The surface covered by this nanobody is a patch of loops and strands that mixes aromatic and aliphatic side chains with charged ones. It belongs to a Phage-Barnase-EndoU-ColicinE5/D-RelE like nuclease 3 domain-containing protein from Eubacteriales.

Target sequence, possibly one domain of the protein: MIDKYKAYKKVGVINAEAATKLGFEFYGDVYASPGVLRHIIRRHGKQLTRNIKDNLTIIIERIICSPDYIGMNRRKTEIGAIELVKKIDSYIMLVLEFDTQNRYLYVASMYPVTKSKMKNKLYSGSIKEAV

Starting nanobody (VHH): QGQLVESGGGLVQPGGSLRLSCADAGDISRYLGLAWYRQAPGKERELVARISANGVTNYADFVKGRFTISRDNAKSTLYLQMNSLKPEDTAMYYCARRRGIFISDPFKYWGQGTRVTVSA

The two are predicted to dock like this:
Amino acid sequence: MIDKYKAYKKVGVINAEAATKLGFEFYGDVYASPGVLRHIIRRHGKQLTRNIKDNLTIIIERIICSPDYIGMNRRKTEIGAIELVKKIDSYIMLVLEFDTQNRYLYVASMYPVTKSKMKNKLYSGSIKEAV
Amino acid sequence: QGQLVESGGGLVQPGGSLRLSCADAGDISRYLGLAWYRQAPGKERELVARISANGVTNYADFVKGRFTISRDNAKSTLYLQMNSLKPEDTAMYYCARRRGIFISDPFKYWGQGTRVTVSA
């Protein structure tokens, strides 16, 4: 478990079958720190509905369990970050990063994405339908 | 970021066995897909075997059950057990690592290789 991050909360699991369907080599538990949850609210709260803000952990769990779209992002790391998108009240992007030291995935950010940006991401191929 | 280093090659008679090892000082490889490739004189590099981060293996057809790929993630080490060696297996053997965590990522990082010679 995560001894170095005592306050981290498990918010989901990407099992081996799901990882294969999504195109990932690694599978396992997904964690979120209280700090990232506060950051999401402070940074993006004006753009999130009350339903999402009041149920942030449940929404994160829902996105991990059944994303509508997936993508990858290498802006910060060579090995890549995972992007999961689900349409709830709006399109919600959840960014997961891999902790190579401790062998787990963690929530790096969550924010809404406009319909226009979704179209651009699908057209460019930076995201695709999860099925 | 680590460097892949192969060892265990050598000269062996037909029918013999060798165990190749590949170490990664950086430890990142234990979370990524790994592979063995080989290159015989005058030929292109070809896949011998690969193993995913979660242990799923695949072999080239010419292996025909003679080789076994394995990994020890605690030691960040990749192995290739080669049995029933034939002269056709003579080649430079390389370990390789995927670029990142996606199955679509290519094998991009390579070691220097270890030579295997099978002759009477």

All structures and binding outcomes here were computed, and none was measured. Numbering is sequential along each chain and follows no antibody scheme.

In the starting model, the binder's CDR3 lay against the target loops around G23 to E25 and R74 to I79, reaching M72 and I82 on the strands. CDR2 met target E25 and Y27, while CDR1 met target I79, F98, T100 and R103. Each trial made one swap in the parent, meaning the best design up to that point.

Trial 1, I101->L in CDR3, was predicted to be tolerated, ranking about level with the parent. Both residues made backbone-to-backbone hydrogen bonds with target E25 and I79 and rested against I82. Leucine also reached target I79 and F98, but binder Y31 lost its contact with F98, and binder R99 no longer touched target R74. These changes may have cancelled out, and isoleucine stayed.

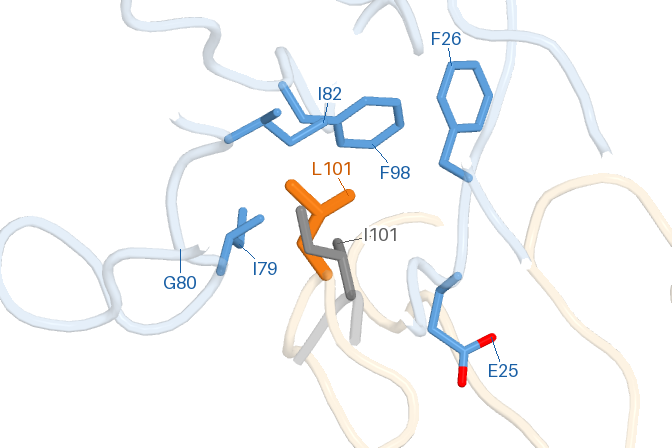
I101->L beside target E25, I79, I82 and F98, with the old side chain gray, the new one orange and target residues blue. In every panel, a dashed line is a polar contact in that particular model; some don't hold up in repeat predictions, and the text doesn't count them.

Trial 2 made the swap Y109->K in CDR3, which was computed to be unfavorable. The tyrosine had hydrogen-bonded to target E78. Lysine might seem a natural partner for a glutamate, but the variant could not be placed reliably, suggesting that a complementary charge did not replace the tyrosine's shape and reach.

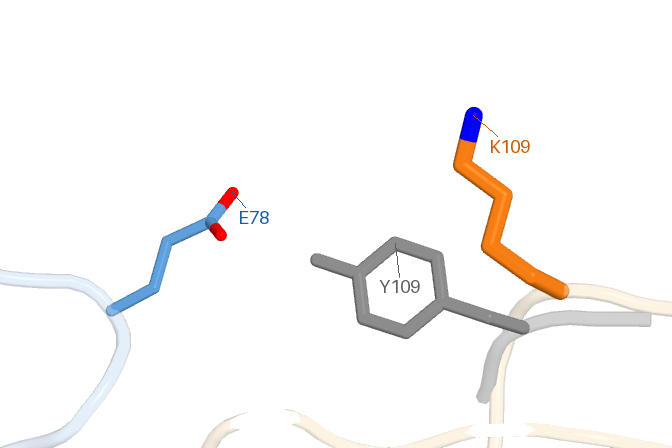
Y109->K with target E78.

In trial 3, G33->L in CDR1 was predicted to be damaging. Glycine had only grazed target E25, and the leucine variant gave no dependable bound structure. A plausible reading is that the space beside E25 was too small for a branched side chain of this size.

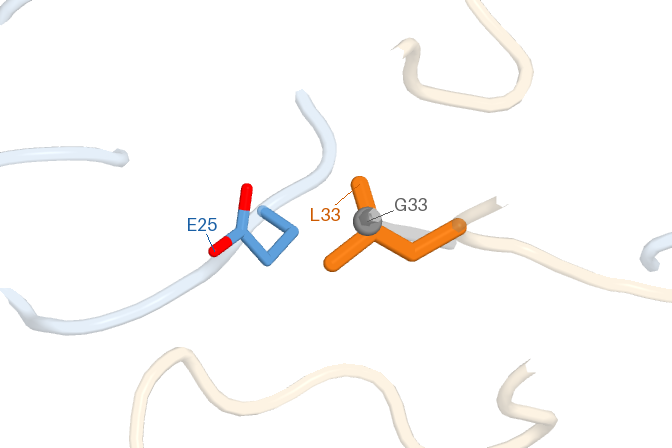
G33->L next to target E25.

D105->Y, the CDR3 swap of trial 4, was computed to be unfavorable. Aspartate had formed a salt bridge with target R74, which a neutral tyrosine cannot make. The variant's placement was uncertain, so it is only an inference that the ring offered too little in return in this parent.

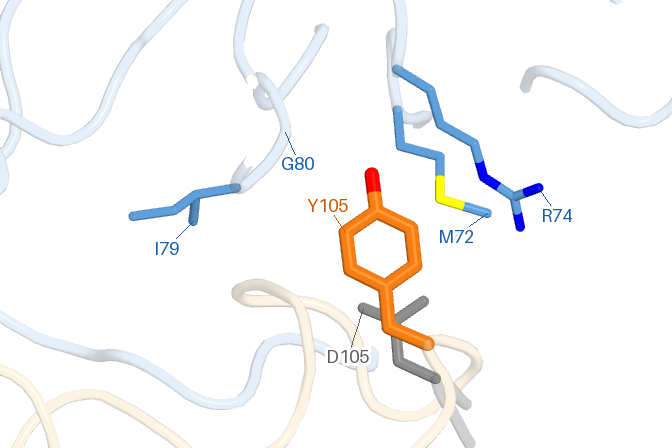
D105->Y among target M72, R74, I79 and G80.

Trial 5 introduced I103->P in CDR3 and was predicted to be damaging. Isoleucine had lain against target T20, G23 and F24, with its backbone hydrogen-bonded to that of G23. No trustworthy complex emerged for the variant. Proline lacks an amide hydrogen and restricts the backbone, and either feature could have upset that pairing.

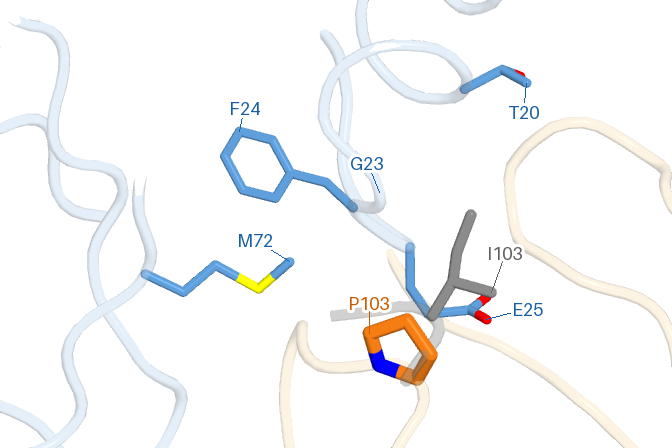
I103->P alongside target T20, G23, F24 and E25.

For trial 6, the swap G33->Y was computed to be unfavorable. In place of glycine's marginal contact with target E25, there was no well-defined binding arrangement at all. As with leucine, crowding is the likely explanation, since a rigid aromatic ring needs far more room than glycine.

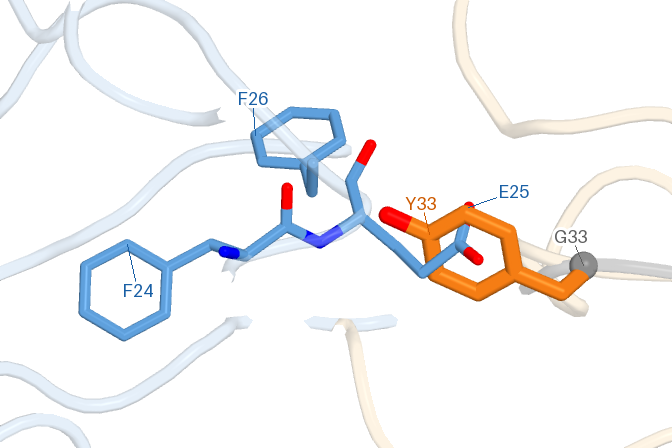
G33->Y laid onto the parent's pose, with target F24, E25 and F26.

Trial 7, R99->Y in CDR3, was predicted to be damaging. Arginine had touched target R74 and E78, sitting close to the like charge of the former while salt-bridging the latter. Tyrosine would remove both the repulsion and the attraction. Its position was unresolved, but the outcome suggests that the bridge to E78 was worth more than the relief.

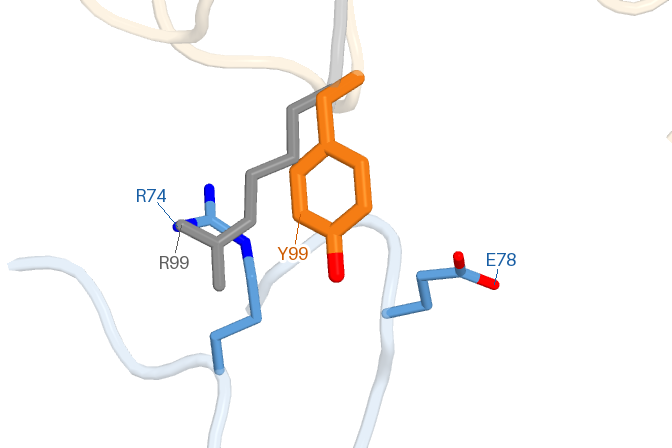
R99->Y with target R74 and E78.

In trial 8, D105->G was computed to be unfavorable. The swap deleted the side chain that had paired with target R74, and the model did not settle on a bound geometry. Glycine has nothing to offer as replacement packing, and it may also have loosened CDR3.

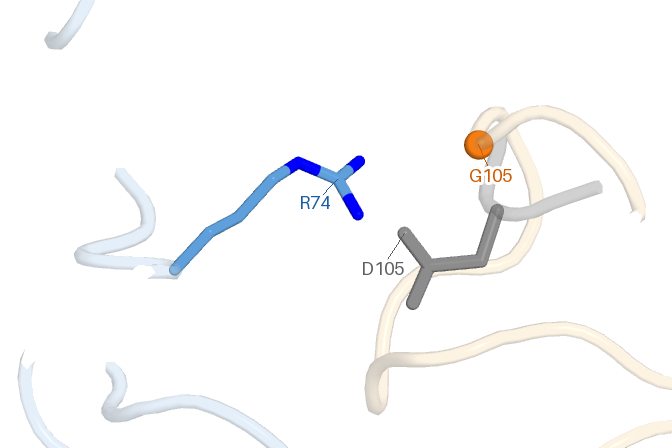
D105->G next to target R74.

The CDR3 swap F102->I in trial 9 was predicted to be damaging. Phenylalanine had nestled against target F24, M72 and I82, a hydrophobic cluster assembled from separate parts of the chain. The isoleucine variant could not be positioned with confidence. Although also hydrophobic, its shorter, beta-branched side chain probably could not span the cluster as a flat ring did.

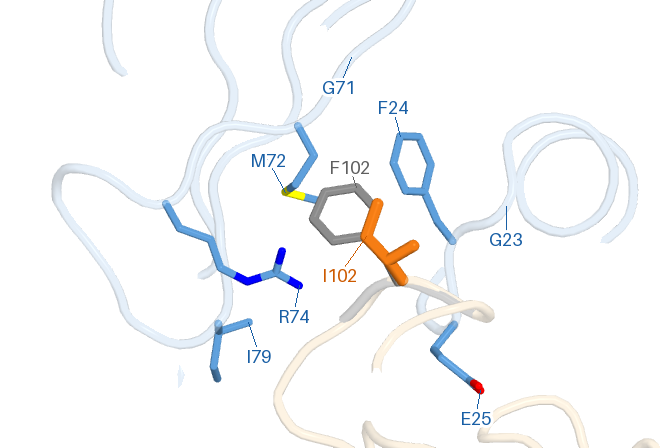
F102->I amid target G23, F24, G71 and M72.

Trial 10 tested D105->N, which was computed to be unfavorable. Asparagine keeps roughly the shape of aspartate but drops the charge behind the salt bridge to target R74. No reliable complex was available, though the result suggests that a side chain this small depended on its charge to be useful. The starting design was still the parent.

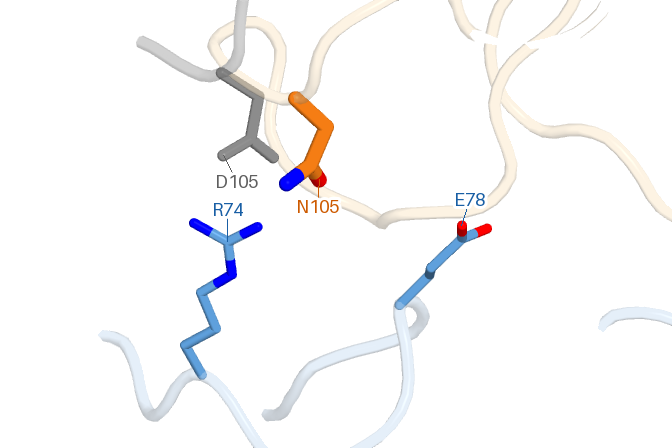
D105->N with target R74 and E78.

In trial 11, G33->A was predicted to be advantageous, and the variant became the parent. Alanine's methyl group packed against target E25, which glycine had hardly reached. Elsewhere, binder R50 gained a salt bridge to E25, binder L32 met target F98, and the backbone of binder S29 hydrogen-bonded to target R103. In exchange, binder Y31 left target F98 and R103, and binder A53 lost its backbone hydrogen bond to E25. Taken with leucine and tyrosine, this points to a gap with room for a methyl and little more.

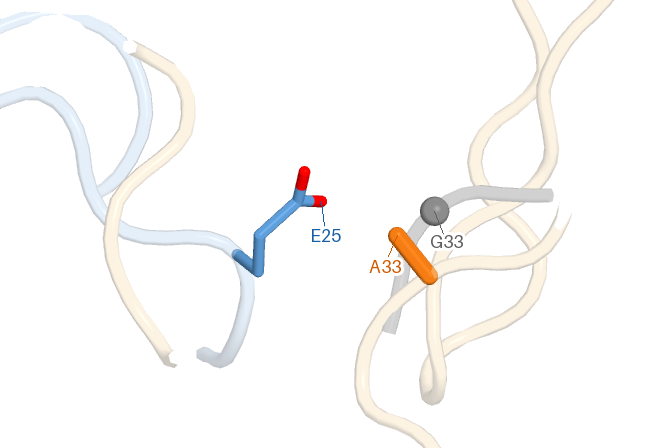
G33->A beside target E25.

Trial 12, L32->Y in CDR1, was predicted to be severely damaging. In the parent, leucine sat against target F26 and F98, whereas the variant had no credible bound structure. Aromatic neighbors do not guarantee room for another ring, and tyrosine's greater length or polar hydroxyl may have fitted poorly there.

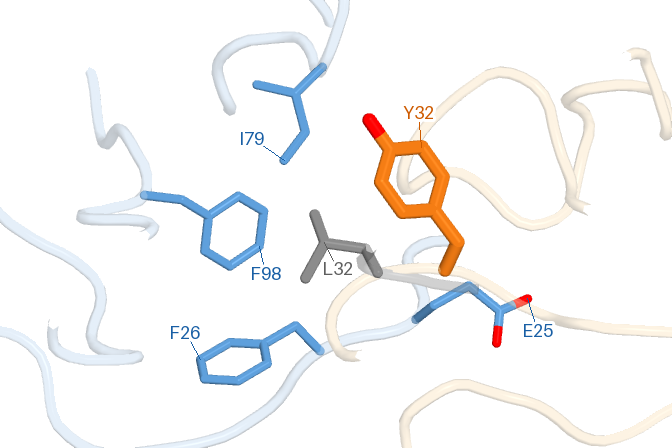
L32->Y among target E25, F26, I79 and F98.

The CDR2 swap N54->Q in trial 13 was computed to be about neutral. Both amides leaned on target F26 and Y27 and hydrogen-bonded to the backbone of Y27. The extra methylene apparently let the same group do the same job, and the parent kept asparagine.

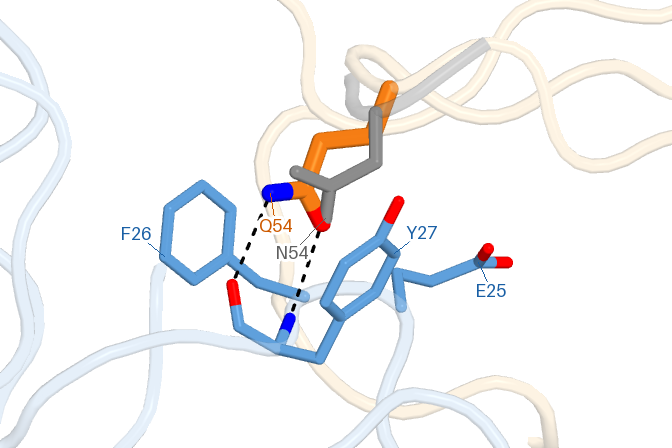
N54->Q alongside target E25, F26 and Y27.

Trial 14 made the swap R98->K in CDR3, which was computed to be favorable and was carried forward with A33. Lysine, like arginine, lay against target E25 and formed a salt bridge with it, so the local contacts do not explain the gain. Binder Y109 did recover the hydrogen bond to target E78 seen in the starting model, perhaps reflecting a better-seated loop.

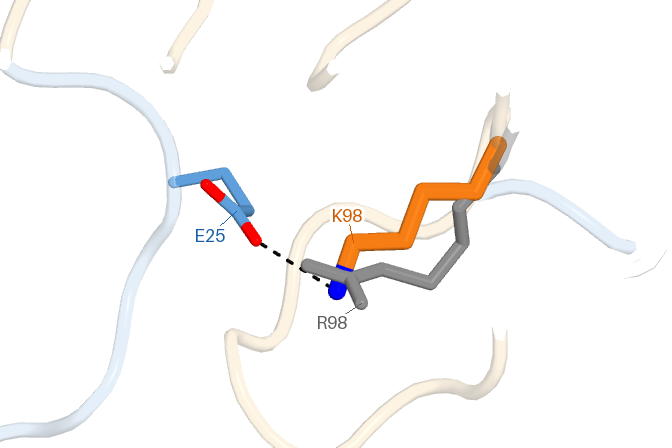
R98->K with target E25.

In trial 15, I101->N was computed to be strongly unfavorable. The parent's isoleucine contacted target I79, I82 and F98 while its backbone paired with E25 and I79. The asparagine variant yielded no convincing complex. Since leucine had been tolerated earlier, the likely problem was placing a polar amide in hydrophobic surroundings, where shedding its water would be poorly repaid.

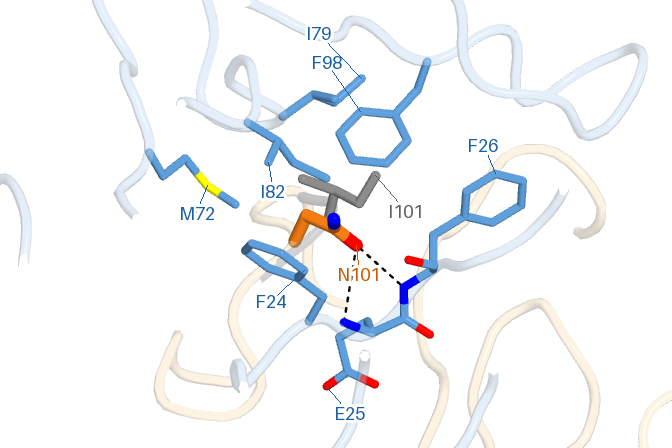
I101->N amid target E25, F26, I79, I82 and F98.

I103->R, in trial 16, was predicted to be tolerated, with no clear gain, and was not kept. The new arginine preserved isoleucine's backbone pairing with target G23 and its packing along G23, F24 and E25, and it added a hydrogen bond to the backbone of F24. Set beside the proline result, this suggests that the main chain mattered more here than the identity of the side chain.

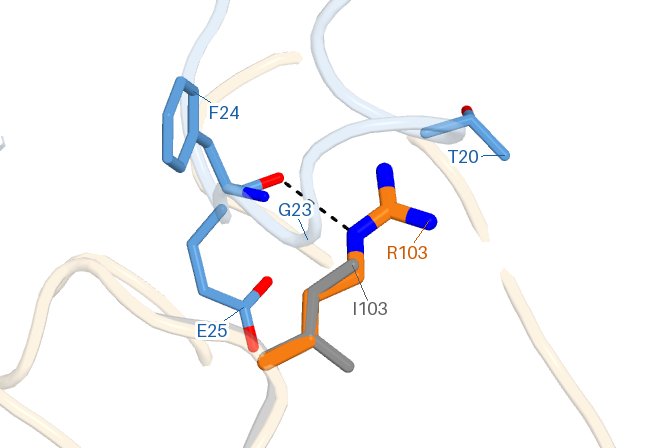
I103->R beside target T20, G23, F24 and E25.

Trial 17 introduced D105->W, which was predicted to be advantageous and joined A33 and K98 in the parent. Aspartate had touched and salt-bridged target R74, while tryptophan spread across M72, R74 and G80. There were apparent costs: binder K108 came near the like charge of R74, binder S104 lost a hydrogen bond to R74, and binder F102 lost contact with G80.

A broad indole can lie against both methionine and arginine, so its packing probably repaid the lost bridge in a way glycine and asparagine could not. Tyrosine's ring may have been too small, but all three were tried in the starting design, so the different parent could also have mattered.

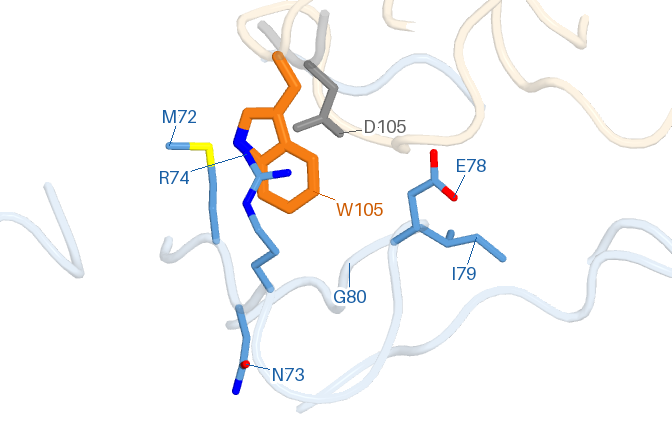
D105->W among target M72, R74, I79 and G80.

In trial 18, A53->I in CDR2 was computed to be favorable and was kept. Alanine had only skimmed target E25, F26 and R103. Isoleucine packed against target F26, F98 and R103, while binder N54 gave up its contact with F26. The larger aliphatic side chain presumably filled space beside the two phenylalanines that a methyl had left empty.

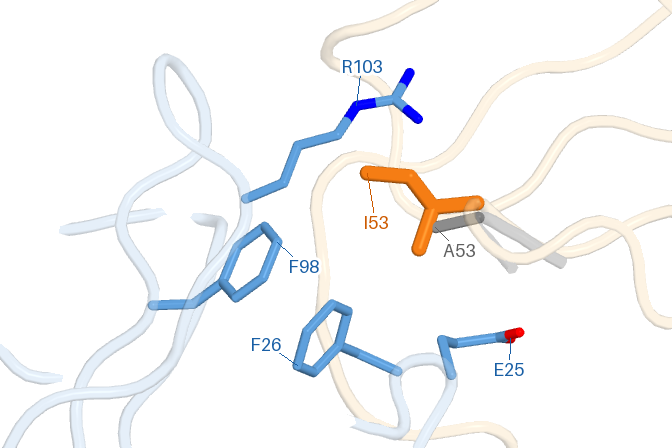
A53->I with target E25, F26, F98 and R103.

The best design overall combined G33->A, A53->I, R98->K and D105->W. It was computed to be far more favorable than the start, and its interface was predicted with confidence.

Its sequence: QGQLVESGGGLVQPGGSLRLSCADAGDISRYLALAWYRQAPGKERELVARISINGVTNYADFVKGRFTISRDNAKSTLYLQMNSLKPEDTAMYYCARKRGIFISWPFKYWGQGTRVTVSA

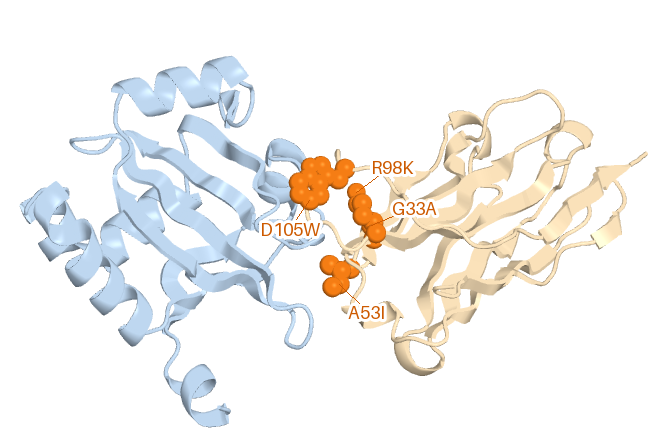
The whole final complex, with the target pale blue, the binder pale orange and the side chains that differ from the start as orange spheres.

For this target, the predictions favor a CDR3 that combines backbone pairing with hydrophobic packing. Binder positions 101 and 103 supply main-chain hydrogen bonds to target G23, E25 and I79. Position 101 suits isoleucine or leucine against target I82 and F98, and position 102 suits phenylalanine against target F24, M72, A81 and I82. Position 103 accepts side chains as different as isoleucine and arginine. Around this core, the models prefer tryptophan at 105 over target M72, R74 and G80, and aliphatic residues at 32 and 53 beside target F98.

The favored polar contacts center on two target glutamates. E25 takes salt bridges from binder R50 and K98, with the small A33 tucked alongside, while E78 takes a salt bridge from binder R99 and a hydrogen bond from Y109. Either amide at binder position 54 can engage the backbone of target Y27.

In the binder, the predictions argue against bulky residues at 33, tyrosine at 32 or 99, a polar amide at 101, isoleucine in place of the ring at 102, proline at 103 and lysine at 109. At 105, they favor giving up the salt bridge only when broad packing takes its place.